# Mutating a minibinder against 5-formyltetrahydrofolate cyclo-ligase

The target is 5-formyltetrahydrofolate cyclo-ligase from Pseudomonadota, an enzyme of folate metabolism. The site for its 81-residue helical minibinder is built mostly from loops and short strands. Everything said here about structure and binding rests on computed models of the interface, with nothing measured.

Target sequence: MTPVFDPREDLVQRRNGMRQKALKARLELRAGDRQELTRRLLFHLDAVIRELAPSSLGFCWPYRAEPDLRDWVADWLTQGEERVAALPVVVEKDTAMHFRRWVPGAPMVPDRHGIPHPLDAVEVQPEVVLVPLNAFDAAGYRLGYGGGYFDRTLVQMRTIAIGVGFELGRVDSVLPQPHDRPMNWIVTEAGAARAA

Starting binder sequence: MTEVEEFLAELAENLRSVYEANGTAEAKQQFENAEKMFELYKSGKLDPEYTKKIDEAHEKIDDPLEFMEVLMEKMHAYFNQ

Backbone model:
Amino acid sequence: MTPVFDPREDLVQRRNGMRQKALKARLELRAGDRQELTRRLLFHLDAVIRELAPSSLGFCWPYRAEPDLRDWVADWLTQGEERVAALPVVVEKDTAMHFRRWVPGAPMVPDRHGIPHPLDAVEVQPEVVLVPLNAFDAAGYRLGYGGGYFDRTLVQMRTIAIGVGFELGRVDSVLPQPHDRPMNWIVTEAGAARAA
Amino acid sequence: MTEVEEFLAELAENLRSVYEANGTAEAKQQFENAEKMFELYKSGKLDPEYTKKIDEAHEKIDDPLEFMEVLMEKMHAYFNQ
Repeated sequence: MTPVFDPREDLVQRRNGMRQKALKARLELRAGDRQELTRRLLFHLDAVIRELAPSSLGFCWPYRAEPDLRDWVADWLTQGEERVAALPVVVEKDTAMHFRRWVPGAPMVPDRHGIPHPLDAVEVQPEVVLVPLNAFDAAGYRLGYGGGYFDRTLVQMRTIAIGVGFELGRVDSVLPQPHDRPMNWIVTEAGAARAA
Repeated sequence: MTEVEEFLAELAENLRSVYEANGTAEAKQQFENAEKMFELYKSGKLDPEYTKKIDEAHEKIDDPLEFMEVLMEKMHAYFNQ
């Protein structure tokens, strides 16, 4: 008896393959190469952020060799009065994340996953959120780590989502699903482009 | 390094960042426990029952954040018992 072909199972396997390939390539970067790609990425990100001129900015603690944005965000905070930076926190498993105000040097605690977040529970609704990319395409769709936290979070927010990542994760298509939200911008070391 | 070793190293680095921000004795102990669990696992000297449960969780759990939660739980159990 031949197994029935399941197009959904094939789609899941293809998306997983793209995710794993992008993640492996990023993890294999030497630290100096990753730092240089991040420097180039930040040059382009700075131009987009200057154009958007937000008062509040959400970003992520770097995870699994994602671009480390912490020093850039700290500098951005110093360049204008009344700017607010925030980090996402998983408060309850499988729910939308909350953004909590962050300043450099503020006391931090690990969440249930060991990811540092601000001890101070002042919540923020960021005007712009920087979303880390694994695999992504030119239409602004991305593959995350599979937990769906950003998808749940962004549907509840009126925010501009900027995908930030390295070109090594670019694919022709991530095979987006009907409920996926594309990023408004994609920023890599090669440049910035509006996607949605 | 294996993928589990990469997760353990990242956990230790994250807890180092917490300790560097706070400087409390509790934060220091969590960071040191994570470093010790990483080194024991890498060297093959972690309690075999814990190693088995970690490896099985890694094979079963696709969401890396969920796997990190398991590592946090195992670290606390290992060093608080």

Binder helix 1 runs from the target's W61, Y63 and R64 to a strand patch formed by M108, V109, P110 and P116. Binder helix 4 meets target Y63, Y145, Y149, K93 and the stretch from P110 to I115. Each variant is made from, and compared with, the best design so far, called the template.

1. M72→R is predicted to impair binding. In helix 4, the methionine rests against target P110 and G114. Arginine keeps both contacts, reaches target H113 and hydrogen-bonds to the backbone of D111. However, binder E69 loses its salt bridge to target K93, and binder L65 loses contact with target I115, losses that may outweigh the gains. The starting design remains the template.

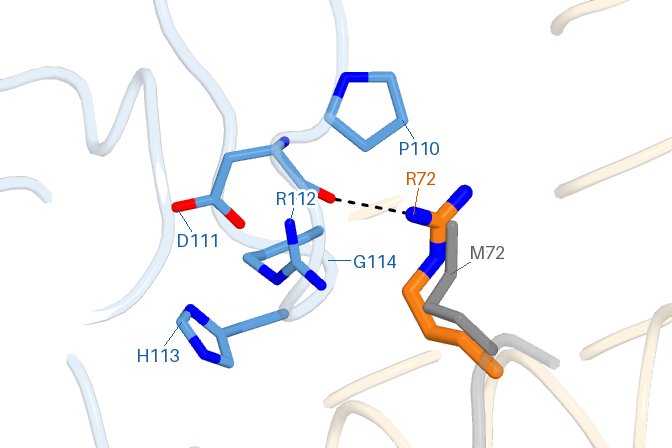
M72→R beside target P110 through G114, with the old side chain in gray, the new one in orange and target residues in blue. Throughout, dashed lines are the polar contacts of just the one model drawn; a bond that most other predictions lack is treated as absent in the text.

2. N22→V is predicted to diminish binding. This asparagine, in the loop after helix 1, touches target P107 and hydrogen-bonds to the backbone of M108. A valine side chain cannot make that bond, but the variant is not modelled reliably enough to confirm the cause.

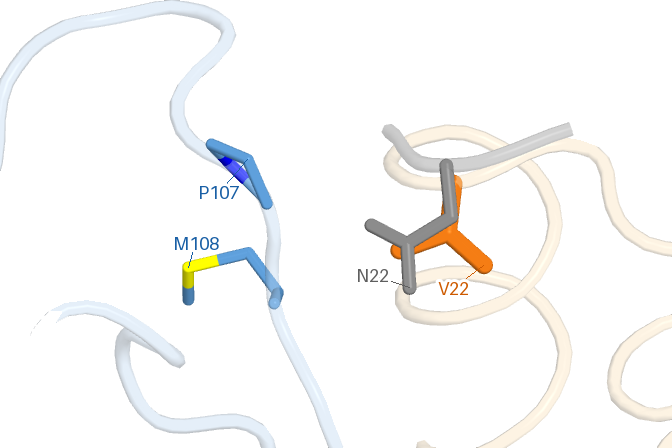
N22→V with target P107 and M108.

3. With E66→K, predicted binding is essentially unchanged. The helix 4 glutamate only grazes target K93 and H113, and lysine grazes H113 alone. The position seems too peripheral for a charge reversal to matter, and E66 stays.

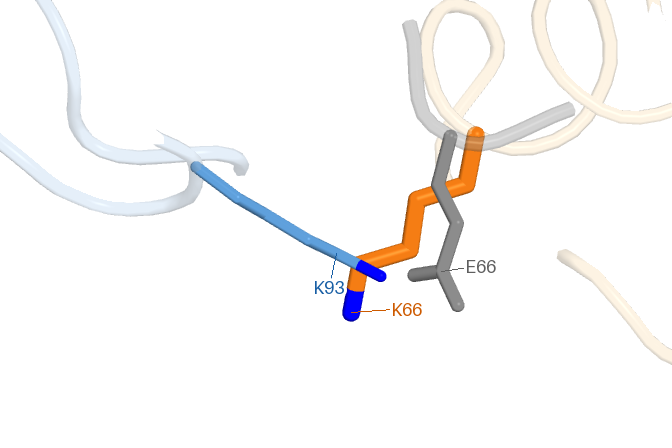
E66→K with target K93.

4. A21→S is predicted to boost binding greatly. Alanine at the end of helix 1 touches only target M108. Serine keeps that contact, adds target P107 and forms a hydrogen bond to the M108 backbone. Its hydroxyl probably satisfies an exposed backbone group while demanding little extra room. This variant becomes the template.

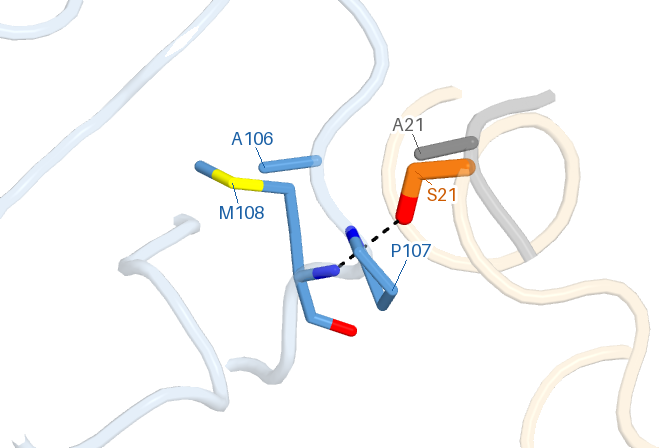
A21→S with target A106, P107 and M108.

5. Together, S21→M + M72→Q are predicted to destabilize the complex severely. The first mutation removes the hydroxyl that bonds to target M108, and the second puts a polar amide where methionine met target G114. Either could be costly, but the new arrangement is too uncertain to read contacts from, and neither is kept.

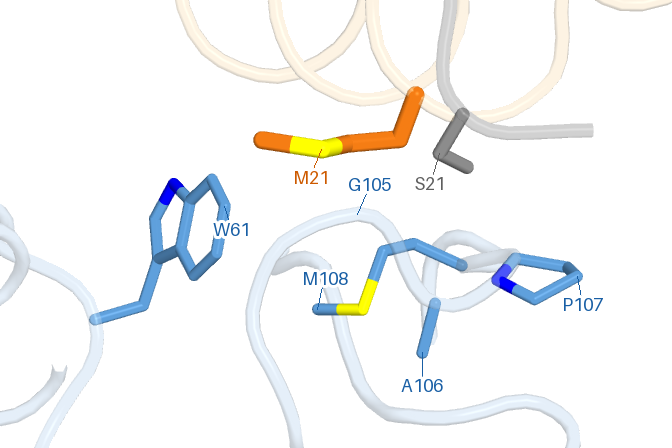
S21→M with target W61 and G105 through M108.

6. L11→V + E69→D leaves predicted binding about the same. Valine gives up the leucine's marginal contact with target G114. The shorter aspartate keeps the salt bridge to target R112, loses the one to K93 and touches H113, as binder M72 now does too. These changes may balance out, and the template stands.

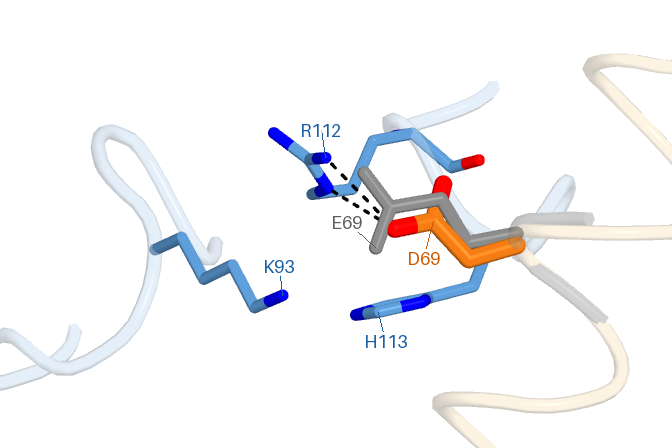
E69→D with target K93, R112 and H113.

7. L15→K + E66→G is predicted to impair binding sharply. The helix 1 leucine sits against target P110, which lysine hardly reaches, while position 66 stays marginal. Binder S17 also loses target W61, and binder E69 fits less closely against target R112. Both the weakened nonpolar contact and a flexible glycine in helix 4 could contribute.

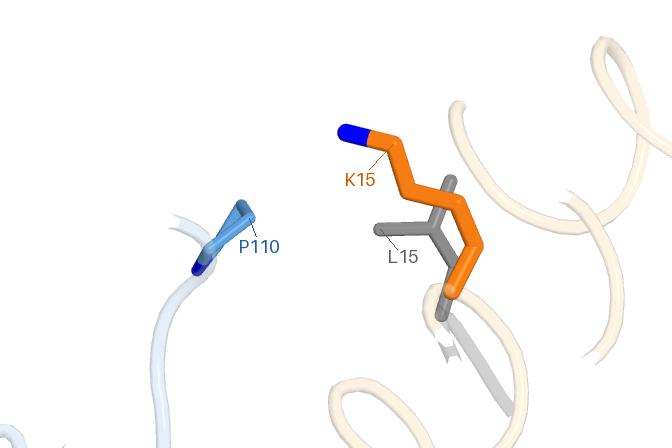
L15→K with target P110.

8. For E10→G + P64→I, little change in binding is predicted. Glycine forfeits the hydrogen bond to the backbone of target R64, and binder E3 loses its salt bridge to that residue. Isoleucine trades the proline's backbone bond to target Y63 for one to Y145. Meanwhile, binder D63 engages target G146 and G147, and binder E6 reaches target L27. The new contacts may offset the lost ones, and the pair is not carried forward.

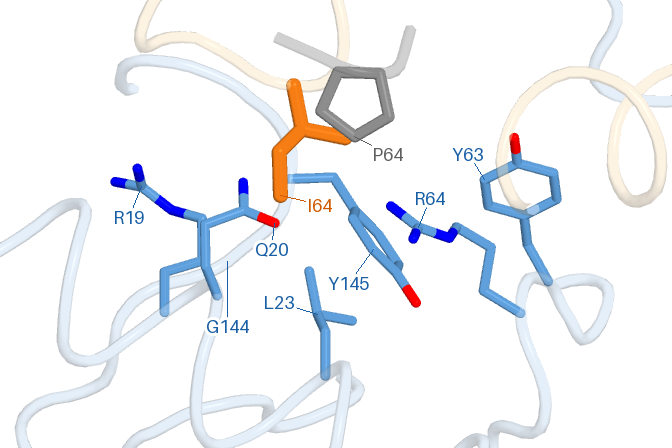
P64→I with target residues including L23, Y63, R64 and Y145.

9. N22→E + Q30→H is predicted to diminish binding greatly. Glutamate still touches target P107 but lacks the bond to the M108 backbone, and histidine in helix 2 loses a faint contact with target P110. Unlike asparagine, a charged glutamate side chain cannot donate a hydrogen bond, which may matter here, although the paired mutations leave the cause open.

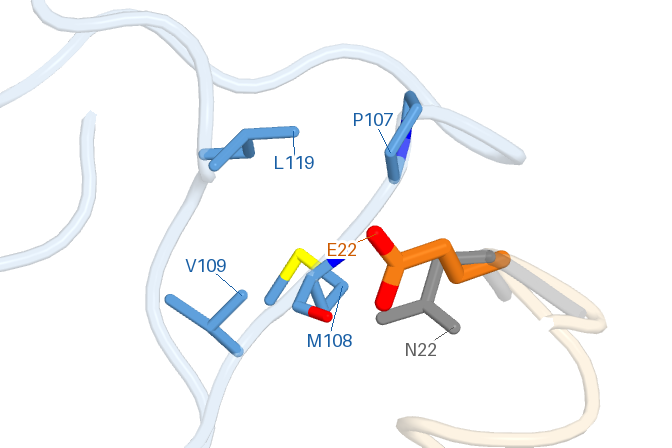
N22→E with target P107, M108, V109 and L119.

10. L65→I is predicted to destabilize the complex. Both side chains contact target Y63 and H113, but isoleucine exchanges target I115 for Y145. Although binder E69 and M72 gain contact with target H113, a side chain that branches next to the backbone may suit this helical position less well.

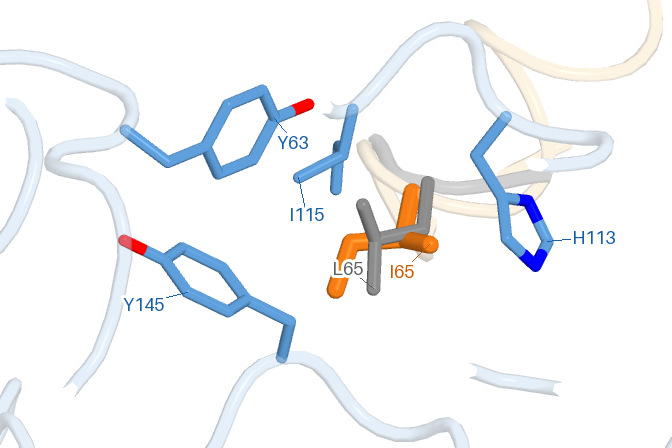
L65→I with target Y63, H113, I115 and Y145.

11. L11→K has no appreciable effect on predicted binding. The leucine only brushes target G114, and lysine makes no lasting contact, perhaps because its flexible chain can turn toward solvent. The template keeps L11.

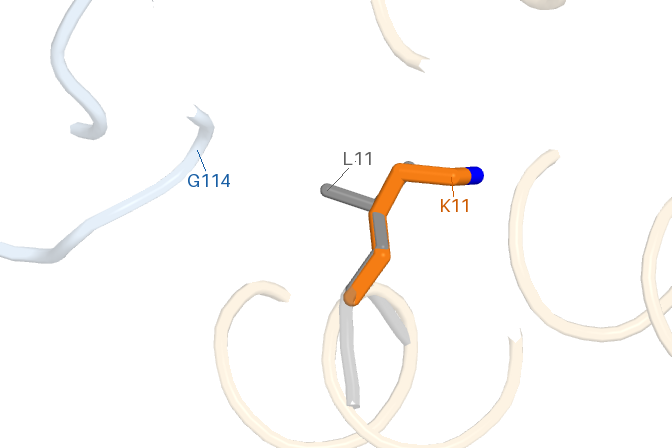
L11→K with target G114.

12. G23→P + M75→I is predicted to improve binding. Neither position has a consistent target contact before or after, and binder N22 even loses its hydrogen bond to target M108, so the contacts do not explain the gain. Proline might stiffen the loop after helix 1, or isoleucine might help seat helix 4. Both mutations enter the template.

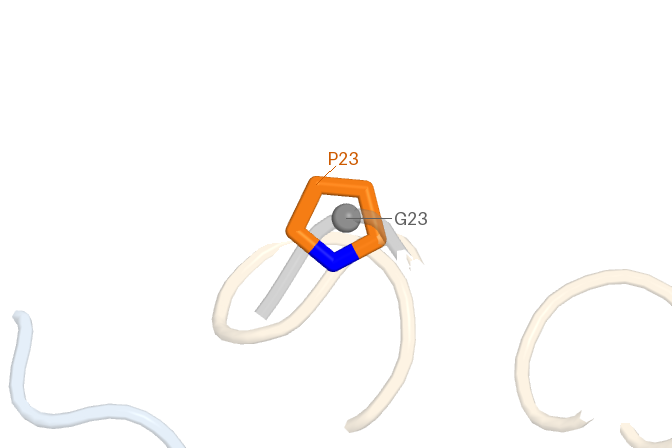
G23→P, with no target residue near enough to be drawn.

13. D63→I + P64→L is predicted to destabilize the complex greatly. In the template, the aspartate lies near target Y145 through G147, and the proline nestles against target Y63 and Y145. In the variant the binder shifts, leaving both new residues loosely beside target R112. Despite some new contacts elsewhere, binder L65 loses target Y63 and H113, and binder S17 loses target W61. Since the proline was replaceable in variant 8, losing the aspartate may be the larger problem, but no variant isolates it.

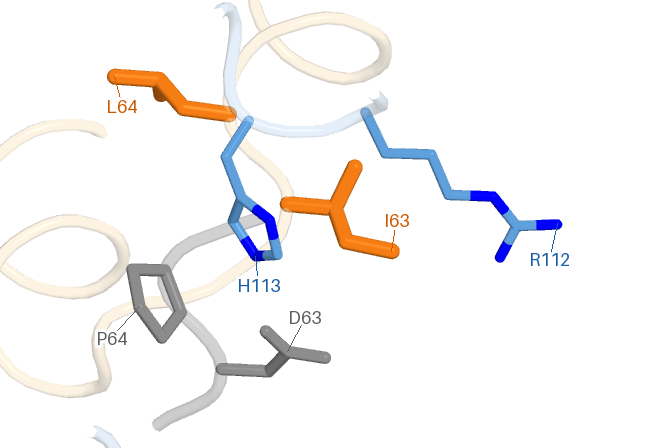
D63→I + P64→L with target R112 and H113, the old binder overlaid on the new pose.

14. L11→F is predicted to impair binding severely. Phenylalanine presses against target G114, which leucine only skimmed, while binder M72 loses its own contact there. Valine and lysine were tolerated at this position, so the likely trouble is a bulky, rigid ring crowding its neighbours.

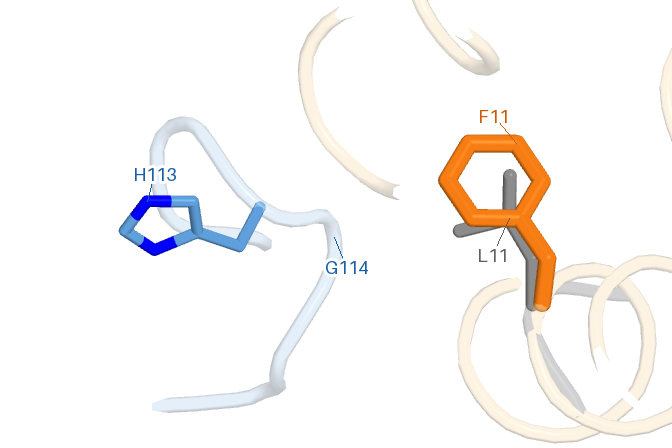
L11→F with target H113 and G114.

15. The pair S17→Y + V18→Q is predicted to diminish binding sharply. Tyrosine keeps target W61 and adds M108. Glutamine retains the valine's contacts with target M108, V109, P110 and P116, and bonds to the G114 backbone. The contacts alone do not account for the loss, though crowding or burial of a polar amide in a nonpolar patch might.

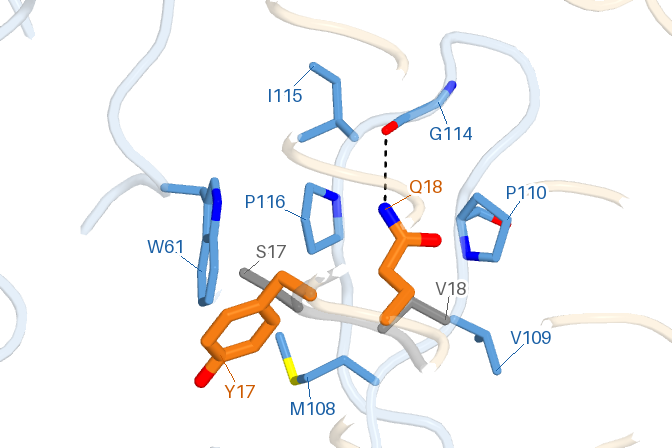
S17→Y + V18→Q with target residues including W61, M108, P110, G114 and P116.

16. L65→V is predicted to impair binding. Valine still meets target Y63 and H113, but falls short of Y149 and lacks the leucine's backbone hydrogen bond to Y63. As with isoleucine, the result suggests that this aromatic cluster prefers the shape and reach of leucine.

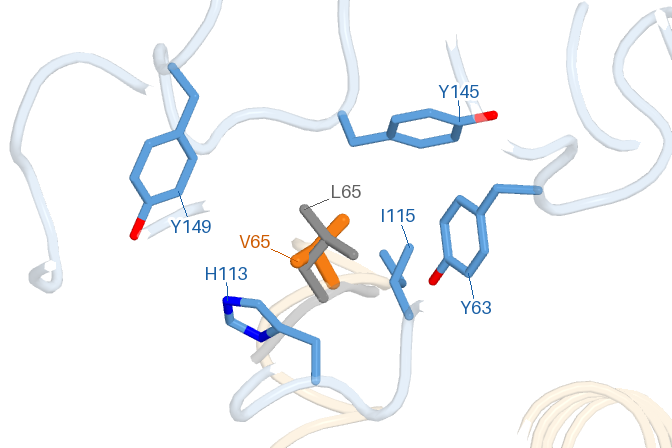
L65→V with target Y63, H113, I115, Y145 and Y149.

17. M68→G is predicted to stabilize the complex. The helix 4 methionine lies against target Y63 and H113, which glycine scarcely touches. In exchange, binder F7 gains target Y63, binder L11 settles against target G114, and binder E10 leaves target Y63 and takes over from binder E3 in the salt bridge to target R64. Removing the side chain may let helix 1 sit closer. This variant becomes the template.

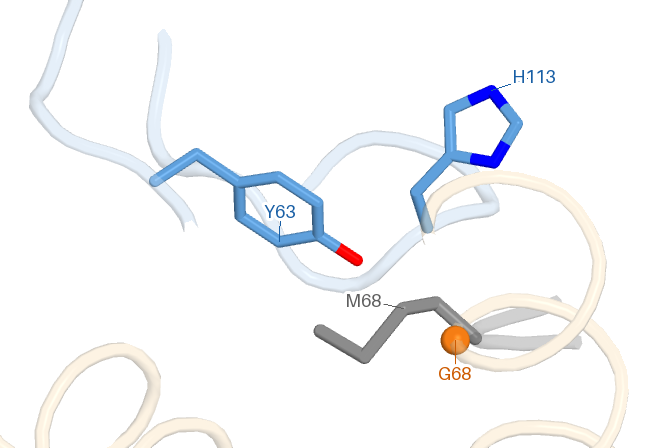
M68→G with target Y63 and H113.

18. Predicted binding holds steady with K45→E. Neither side chain at this loop position makes a lasting target contact, which probably explains why its charge matters little. The mutation is not kept.

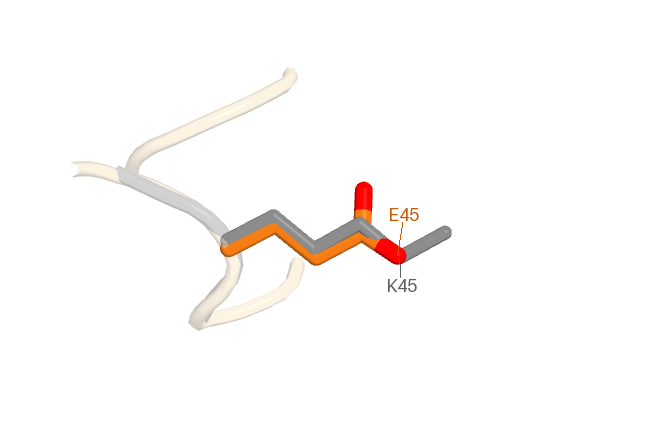
K45→E, with no target residue near enough to be drawn.

The best design overall is variant 17, which carries A21→S + G23→P + M68→G + M75→I. It is predicted to bind far better than the start, and its interface is modelled with confidence.

Final binder sequence: MTEVEEFLAELAENLRSVYESNPTAEAKQQFENAEKMFELYKSGKLDPEYTKKIDEAHEKIDDPLEFGEVLMEKIHAYFNQ

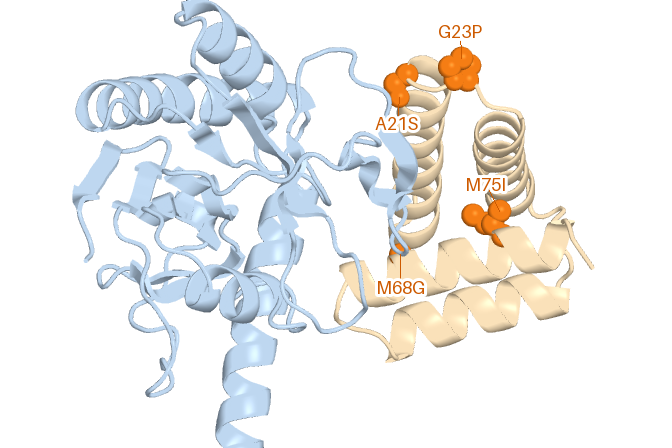
The whole final complex, with the target in pale blue, the binder in pale orange and side chains that differ from the start as orange spheres.

Along helix 1, the predictions favor nonpolar side chains facing the target's strand patch, with binder L15 against target P110 and binder V18 among target M108, V109, P110 and P116. The clearest preference is for serine at binder position 21, where a small hydroxyl can bond to the target M108 backbone, followed by asparagine at 22 beside target P107. Binder N14 and S17 meet target W61, while binder F7 and E10 cover the target's Y63 and R64.

Around helix 4, the predictions favor leucine at binder position 65 among the target's aromatic rings, with binder D63 and P64 beside target Y145. They also favor glycine over methionine at 68, and methionine over arginine at 72. Glutamate or aspartate at 69 can pair with target R112. Away from the interface, binder P23 and I75 are favored as a pair.

The models argue against an aromatic ring at binder position 11, valine at 22, and isoleucine or valine at 65. With less certainty, because the mutations came in pairs, they also disfavor charge at 15 or 22, larger side chains at 17, 18 or 21, and a nonpolar residue at 63. Added contacts alone do not ensure better predicted binding, so each mutation is best judged by what its neighbours gain or lose as well.